Substitutions in an antibody Fv against a bacterial small basic protein

Target, a small basic protein from bacteria: MGRNKKLRKRVAGLEEQITLHRAKIAHERMESAPDRQLLRKWAKDITVWEKQIARLKAKLPGKGEKK

Starting Fv, numbered sequentially along each chain: VH: QVQLPESGPRLVKPSETLSLTCSVSGESISFSTSMWTWIRQHPGKGLEWIGNILGKLFIQYSPSLKTRLTISIDTSKNQFYLRLNSATAADTAVYYCARLLQGSDEEYRWFYYLDVWGQGTTVTVSS VL: DIVMTQSPLSLPVTPGEPASISCRSSQSVVNEFDLLALDWYLQKPGQSPQLLIYLASNRFSGVPDRFSGSGSGTYFTLKISRVEAEDVGVYYCMQNLQYPYTFGQGTKVEIK

In silico complex, binder last:
């Protein structure tokens, strides 16, 4: 598997984690007494993963980006 | 520019199913920061939230409609749908689709708002 | 359920004069980040609702600065410093903190 394919697979895995955690957040917000600390933690986790995706995508050829 | 036209039959008979389509253009419906929303407005009345869908993973239904309500998504057509079974005259309303966007400020604090609305479609439930 | 109560329900105005609309929530709308999950929408005659104010006080893109929002916890105010003819319509507050999400009854602003 080539380097760019491995990077795209890593990005896809992170995107899947983000999507699953957005569903967890939506579900928790439906509770009668949502866990505020857990909601903040999950938002932070997603933010970290989004920053990691941006770093990985910077290593790939892209529209209007380097290479 | 995101646009959300609603479509579907304008007249529905009592006891039949009310079915509407929201066609999304300008953005992929599977974009993870957006929930897709149905809202209705009864004649001469205010706005009522009906439900949200987050991709294929999660659906929220208004408790008052939950037993009759189905919201679904077709990502290949970039559409989401409303089905309301056993329609009665009380379901006569203007139906809107809308985008519930998750925003973030400079401190990475999250919030949500309905930033894009469809034009609305009137559904009448009558014999 | 969080009940949103608006006052007044009908607000006749003279162009050039200020207008004020209040919204009370039956419970706090402070979210997990200490932000106020209270938004204002305007539905002009014959149109869909449009977002005016989010987080109680932030104007959405393209909204004129004659619109301002304020409030805390359970009491919120939308003000129009000088009403223009194009500001007529029904104003709704909405909480999007606690399921099920709810709107106020609406305040109809019209030229007298």

All structures and binding outcomes described here were computed, not measured.

1. The first step combined heavy S32→Y + light E32→W. The serine grazed target I18, T19 and R22, while the glutamate lay against target R36, L39 and R40, with a backbone hydrogen bond to R40. The variant was predicted to bind far less strongly than the starting design, which remained the running best. The tyrosine rested on target T19, and the tryptophan met target R29 and P34 and made a backbone hydrogen bond to R36. Light V30 and N31 lost their bonds to target R36. Removing an acid from an arginine-rich patch may have been costly, but neither substitution was isolated.

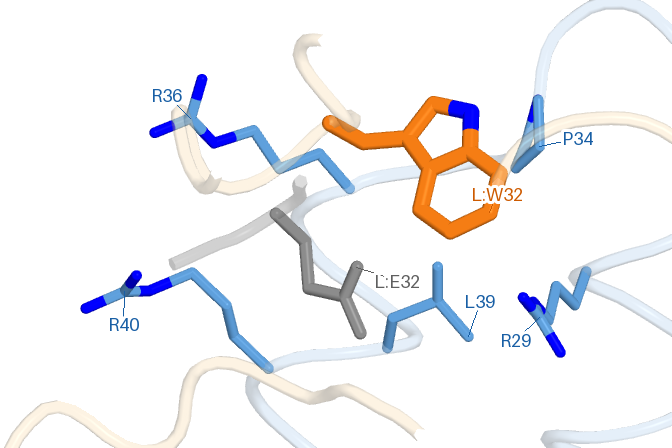
Light E32→W beside target R29, P34, R36, L39 and R40, with the old side chain gray, the new one orange and target residues blue. Only one of the repeated predictions is pictured each time, with dashes for its possible hydrogen bonds; some don't hold up in repeat predictions, and the text doesn't count them.

2. Light Y101→R replaced a CDR-L3 tyrosine that brushed target R29. It made predicted binding far weaker. The complex could not be modelled reliably, possibly because the added positive charge was repelled by the basic target.

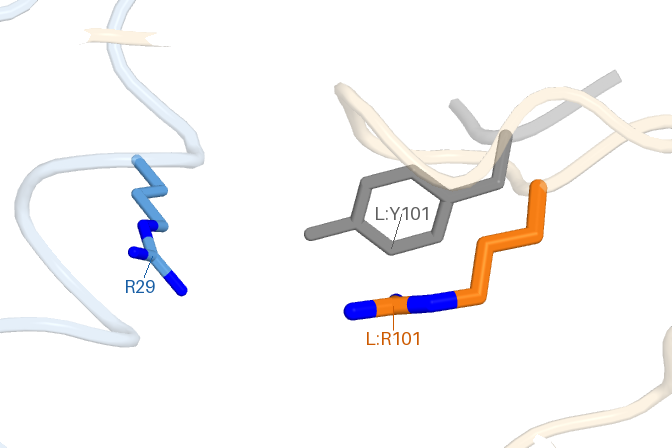
Light Y101→R near target R29.

3. Light F33→L + light Y99→N removed two aromatic rings, the first resting on target R40 and A43 and the second on target M30. This variant was a far weaker predicted binder than the running best. No dependable pose emerged, so lost ring packing was a plausible cause that could not be traced to either position.

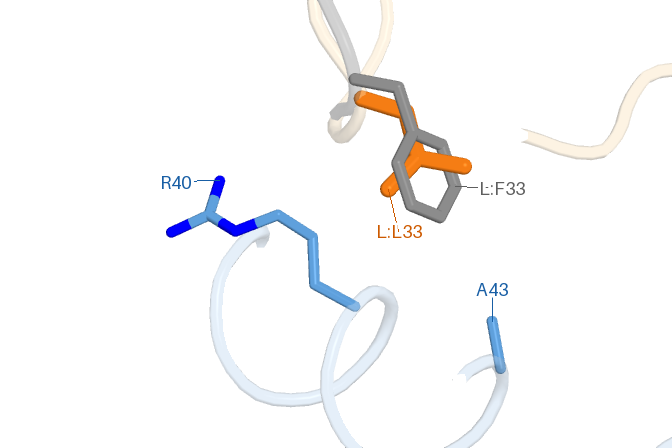
Light F33→L with target R40 and A43, the variant overlaid on the earlier design's pose.

4. Heavy Q60→E + light L38→V changed a glutamine lying against target M30 and a leucine without lasting target contact. Swapped into the running best, the pair impaired modelled binding. The glutamate only skimmed target M30, the valine remained out of contact, and light V30 lost its backbone bond to target R36. A charge may have suited the methionine poorly, or the smaller valine may have given CDR-L1 less support.

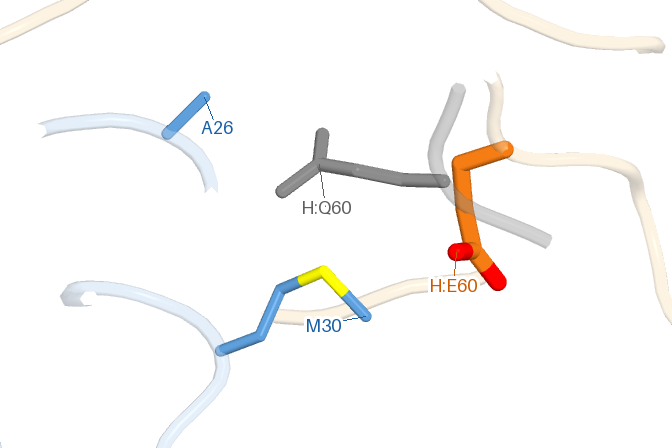
Heavy Q60→E near target A26 and M30.

5. Light Y99→V altered only the CDR-L3 tyrosine that sat on target M30. The variant was computed to bind much less strongly than the running best. Valine scarcely reached the methionine, and a new salt bridge from light E32 to target R29 did not compensate. In this pose, the reach of the ring appeared to matter.

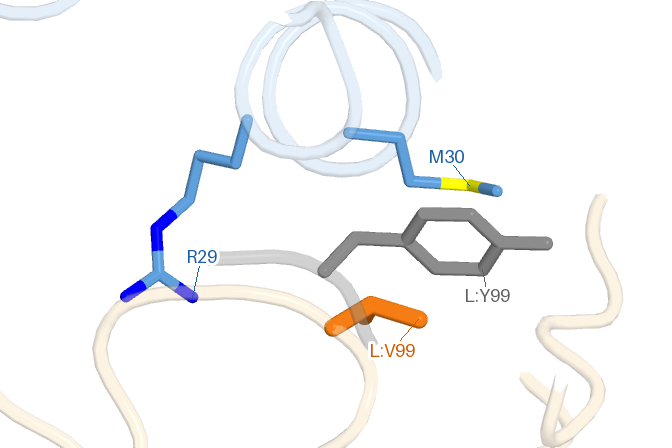
Light Y99→V near target R29 and M30.

6. Light N31→V replaced a CDR-L1 asparagine that had a backbone hydrogen bond to target R36. The substitution made predicted binding weaker. That bond survived, but the pose shifted: light V30 lost its bond to target R36, and light E32 left target L39, while the heavy chain gained some contacts. The branched valine may have changed the loop's preferred shape.

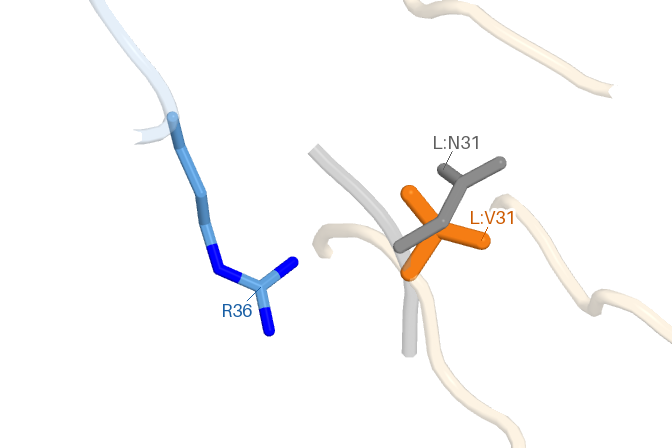
Light N31→V beside target R36.

7. Light N96→Y enlarged a CDR-L3 residue joined to target R29 by a backbone hydrogen bond. The result was expected to be a far weaker binder than the running best. The tyrosine kept the bond and leaned on target R29, which also gained a salt bridge from light E32, while heavy L57 lost contact with target A23. These contacts did not explain so large a drop.

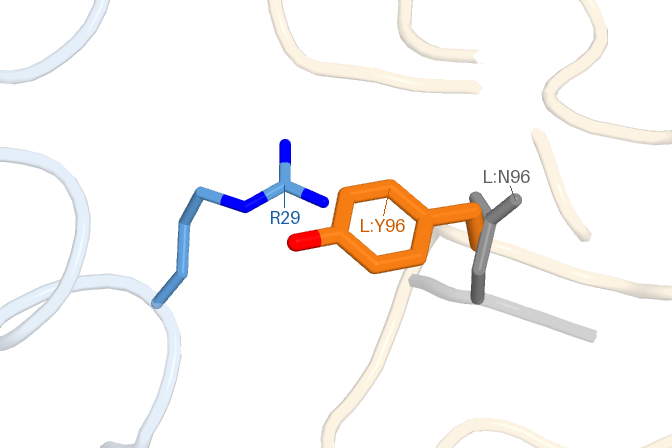
Light N96→Y beside target R29.

8. Heavy Y112→L removed a CDR-H3 ring lying against target R29. Introduced into the running best, it impaired computed binding. Leucine made only glancing contact with the arginine, and the pose shifted, separating heavy Y108 from target K51. An aromatic face can attract a guanidinium group in a way that leucine cannot, which may account for the loss.

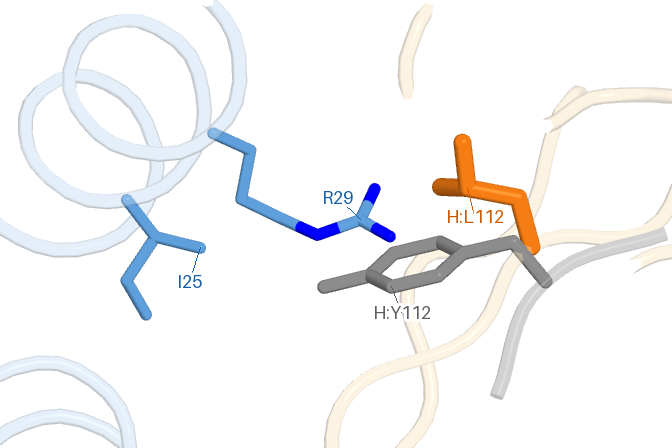
Heavy Y112→L near target I25 and R29.

9. Heavy T33→S + heavy W110→V trimmed a CDR-H1 threonine that grazed target R22 and a CDR-H3 tryptophan set against target I25, A43 and I46. The variant was predicted to bind more strongly and became the running best. The serine brushed target R22 and E50, and the valine retained only target I25. In a shifted pose, heavy F31 reached target E15, and heavy L57 and Q102 gained backbone hydrogen bonds to target H27 and R22, respectively. Light V30 and N31 gave up their bonds to target R36. Reduced bulk may have let the heavy chain settle better against the target's helices, although the two contributions were not separated.

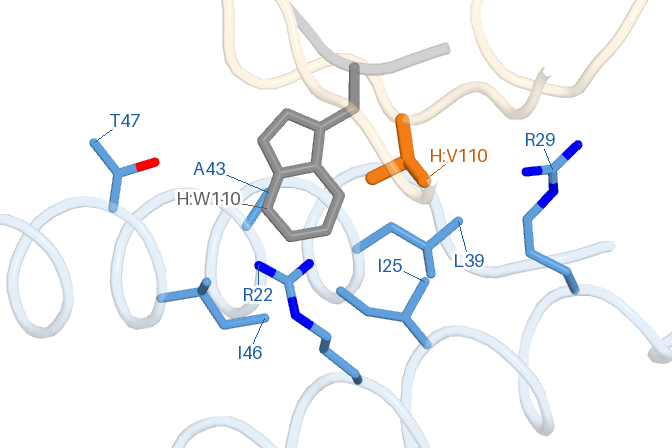
Heavy W110→V among target R22, I25, R29, L39, A43, I46 and T47.

10. Light N58→E added a negative charge at a CDR-L2 position with no persistent target contact. It made predicted binding little different and was not carried forward. The glutamate also stayed clear of the target, probably too distant to pair with a basic side chain.

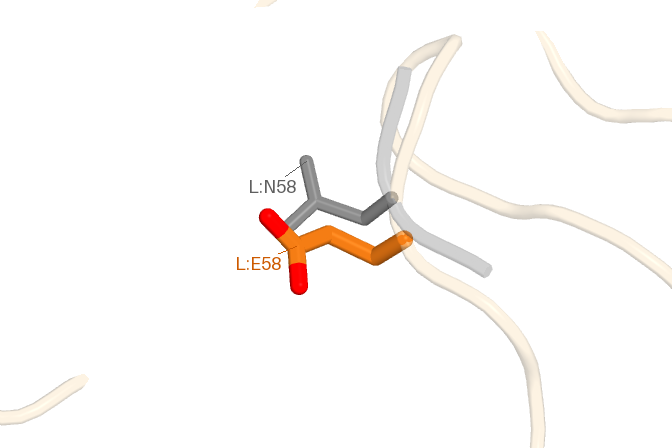
Light N58→E, with no target residue near enough to be drawn.

11. Heavy S33→R + heavy L101→I changed the serine skimming target R22 and E50 and a CDR-H3 leucine without stable target contact. The variant was a much weaker modelled binder than the running best. It adopted a different pose, in which the arginine merely grazed target L38 and W42 and the isoleucine remained out of contact. A long cation near target R22 may have disfavored the earlier arrangement, though the isoleucine could also have contributed.

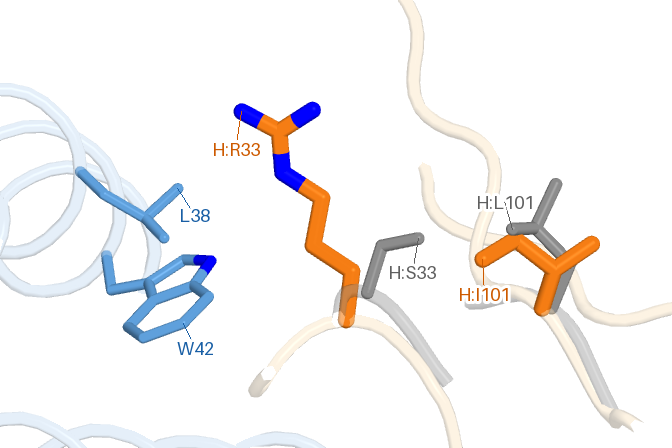
Heavy S33→R + heavy L101→I with target L38 and W42, the old binder overlaid on the new pose.

12. Heavy S33→E + light E32→Q altered the same serine, near target R22 and E50, and a glutamate that by now touched target R29, P34, R36 and L39, forming a salt bridge with R29. Swapped into the running best, the pair severely impaired predicted binding. No trustworthy pose was obtained. Loss of the charge needed for the salt bridge and crowding at heavy position 33 were both possible causes.

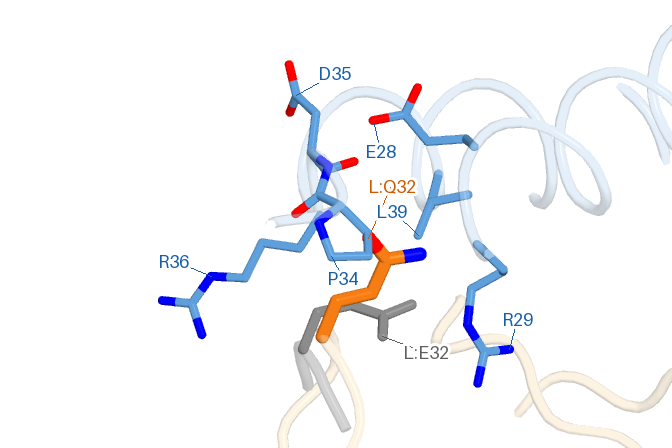
Light E32→Q with target E28, R29, P34, D35, R36 and L39, the variant overlaid on the earlier design's pose.

13. Heavy S104→I replaced a CDR-H3 serine in marginal contact with target A43 and T47. The variant was computed to bind more strongly and became the running best. Isoleucine nestled against target A43 and I46, while heavy Q60 lost contact with target M30. The larger nonpolar side chain probably covered the hydrophobic helical patch that heavy W110 had occupied before step 9.

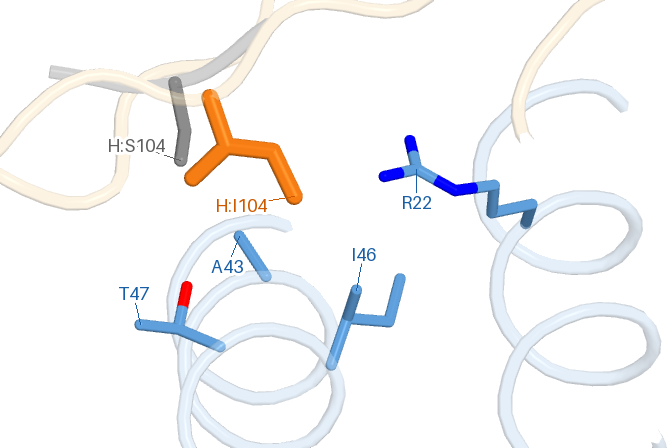
Heavy S104→I near target R22, A43, I46 and T47.

14. Heavy I29→V shortened a CDR-H1 residue that had no regular contact with the target. It left expected binding about the same and was not retained. Valine did not engage the target either, and the loop apparently tolerated the conservative change.

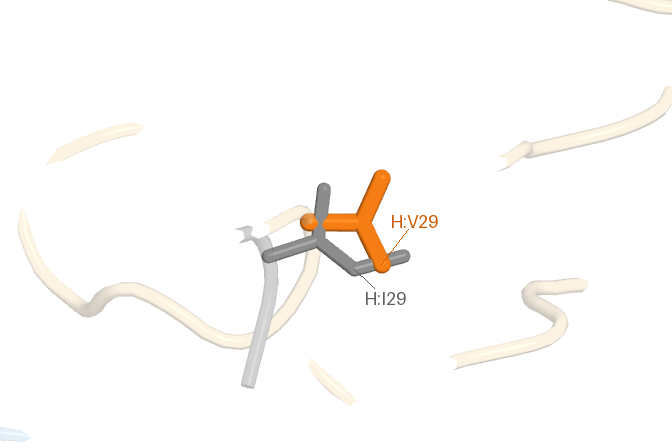
Heavy I29→V, with no target residue within drawing range.

15. Heavy S34→A removed a hydroxyl from another CDR-H1 residue lacking sustained target contact. The variant was predicted to be about as effective a binder as the running best, which stayed unchanged. Alanine remained off the target, and heavy Q60 regained contact with target M30 without evident benefit.

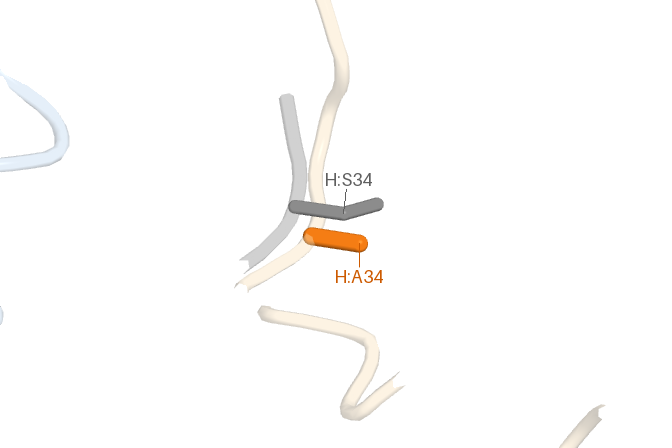
Heavy S34→A, with no target residue close enough to show.

16. Heavy S33→T + heavy I104→V changed the serine, now resting on target R22, and the isoleucine covering target A43 and I46. Placed in the running best, the pair impaired modelled binding. Threonine still lay against target R22, but valine kept only target A43. Lost reach to target I46 was the likelier reason, although an effect of the threonine could not be excluded.

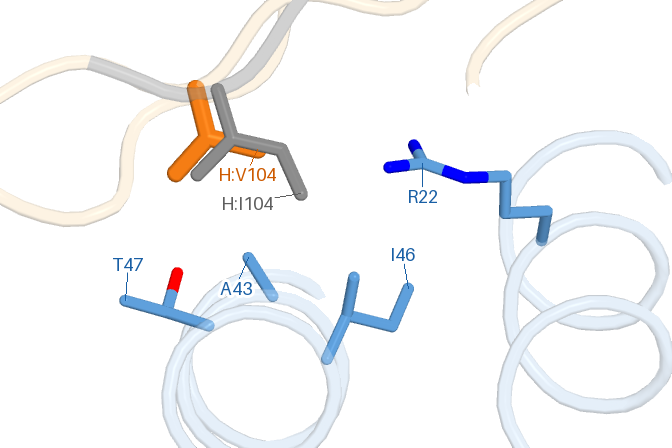
Heavy I104→V near target R22, A43, I46 and T47.

17. Heavy E107→Y + light N96→E replaced a CDR-H3 glutamate with a backbone hydrogen bond to target R40 and an asparagine that no longer engaged the target consistently. The variant was predicted to bind about as strongly as the running best and was not adopted. Tyrosine preserved the bond, presumably because it depended little on the side chain, and the new glutamate only brushed target R29.

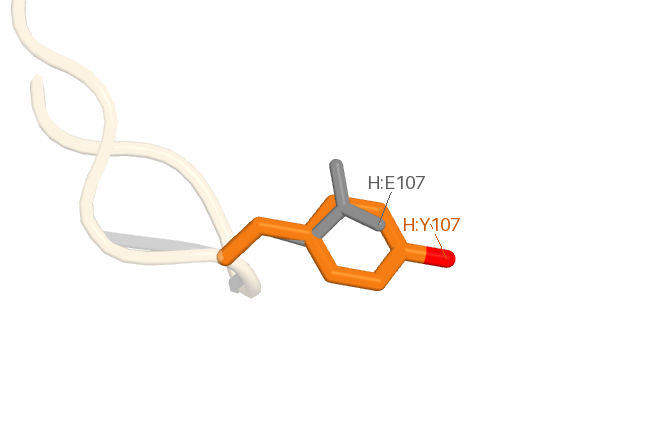
Heavy E107→Y, with no target residue near enough to appear.

The overall best design came from step 13 and carried heavy T33→S + heavy S104→I + heavy W110→V. It was predicted to bind far more strongly than the starting Fv, and its interface was modelled with confidence.

Final sequence: VH: QVQLPESGPRLVKPSETLSLTCSVSGESISFSSSMWTWIRQHPGKGLEWIGNILGKLFIQYSPSLKTRLTISIDTSKNQFYLRLNSATAADTAVYYCARLLQGIDEEYRVFYYLDVWGQGTTVTVSS VL: DIVMTQSPLSLPVTPGEPASISCRSSQSVVNEFDLLALDWYLQKPGQSPQLLIYLASNRFSGVPDRFSGSGSGTYFTLKISRVEAEDVGVYYCMQNLQYPYTFGQGTKVEIK

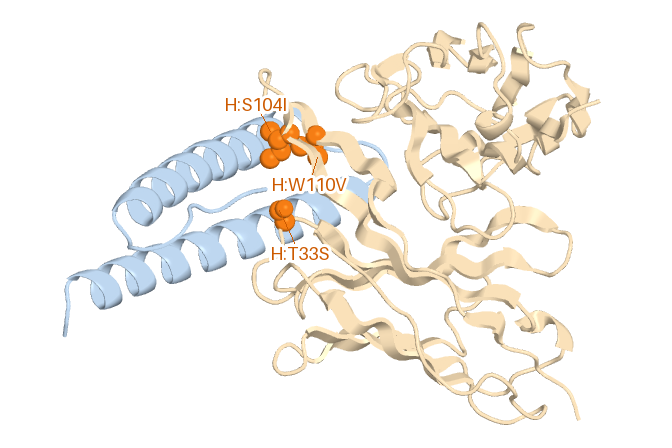
The whole final complex, with the target pale blue, the binder pale orange and side chains that differ from the start as orange spheres.

The predictions favored an interface led by the heavy chain across the target's helices. In CDR-H3, they favored a nonpolar residue at heavy 104 long enough to reach both target A43 and I46, and an aromatic ring at heavy 112 against target R29. A compact valine at heavy 110 on target I25 was favored together with a small serine at heavy 33 on target R22. Other modelled contacts came from positions that were never varied: heavy Q102 hydrogen-bonded to target R22, heavy F31, L54, L57 and F58 lined the target helix from E15 to M30, and heavy Y108 covered target R40, A43, K44 and T47.

On the light chain, the predictions favored keeping acidic E32 beside target R29 and R36 and aromatic F33 against target R36 and L39, though both were changed only in pairs. In the starting pose, they also favored retaining light N31 and Y99. They disfavored arginine at light 101, tyrosine at light 96 and the pairs that put a long charged residue of either sign at heavy 33. Despite the target's basic character, added acids that formed no salt bridge brought no predicted gain.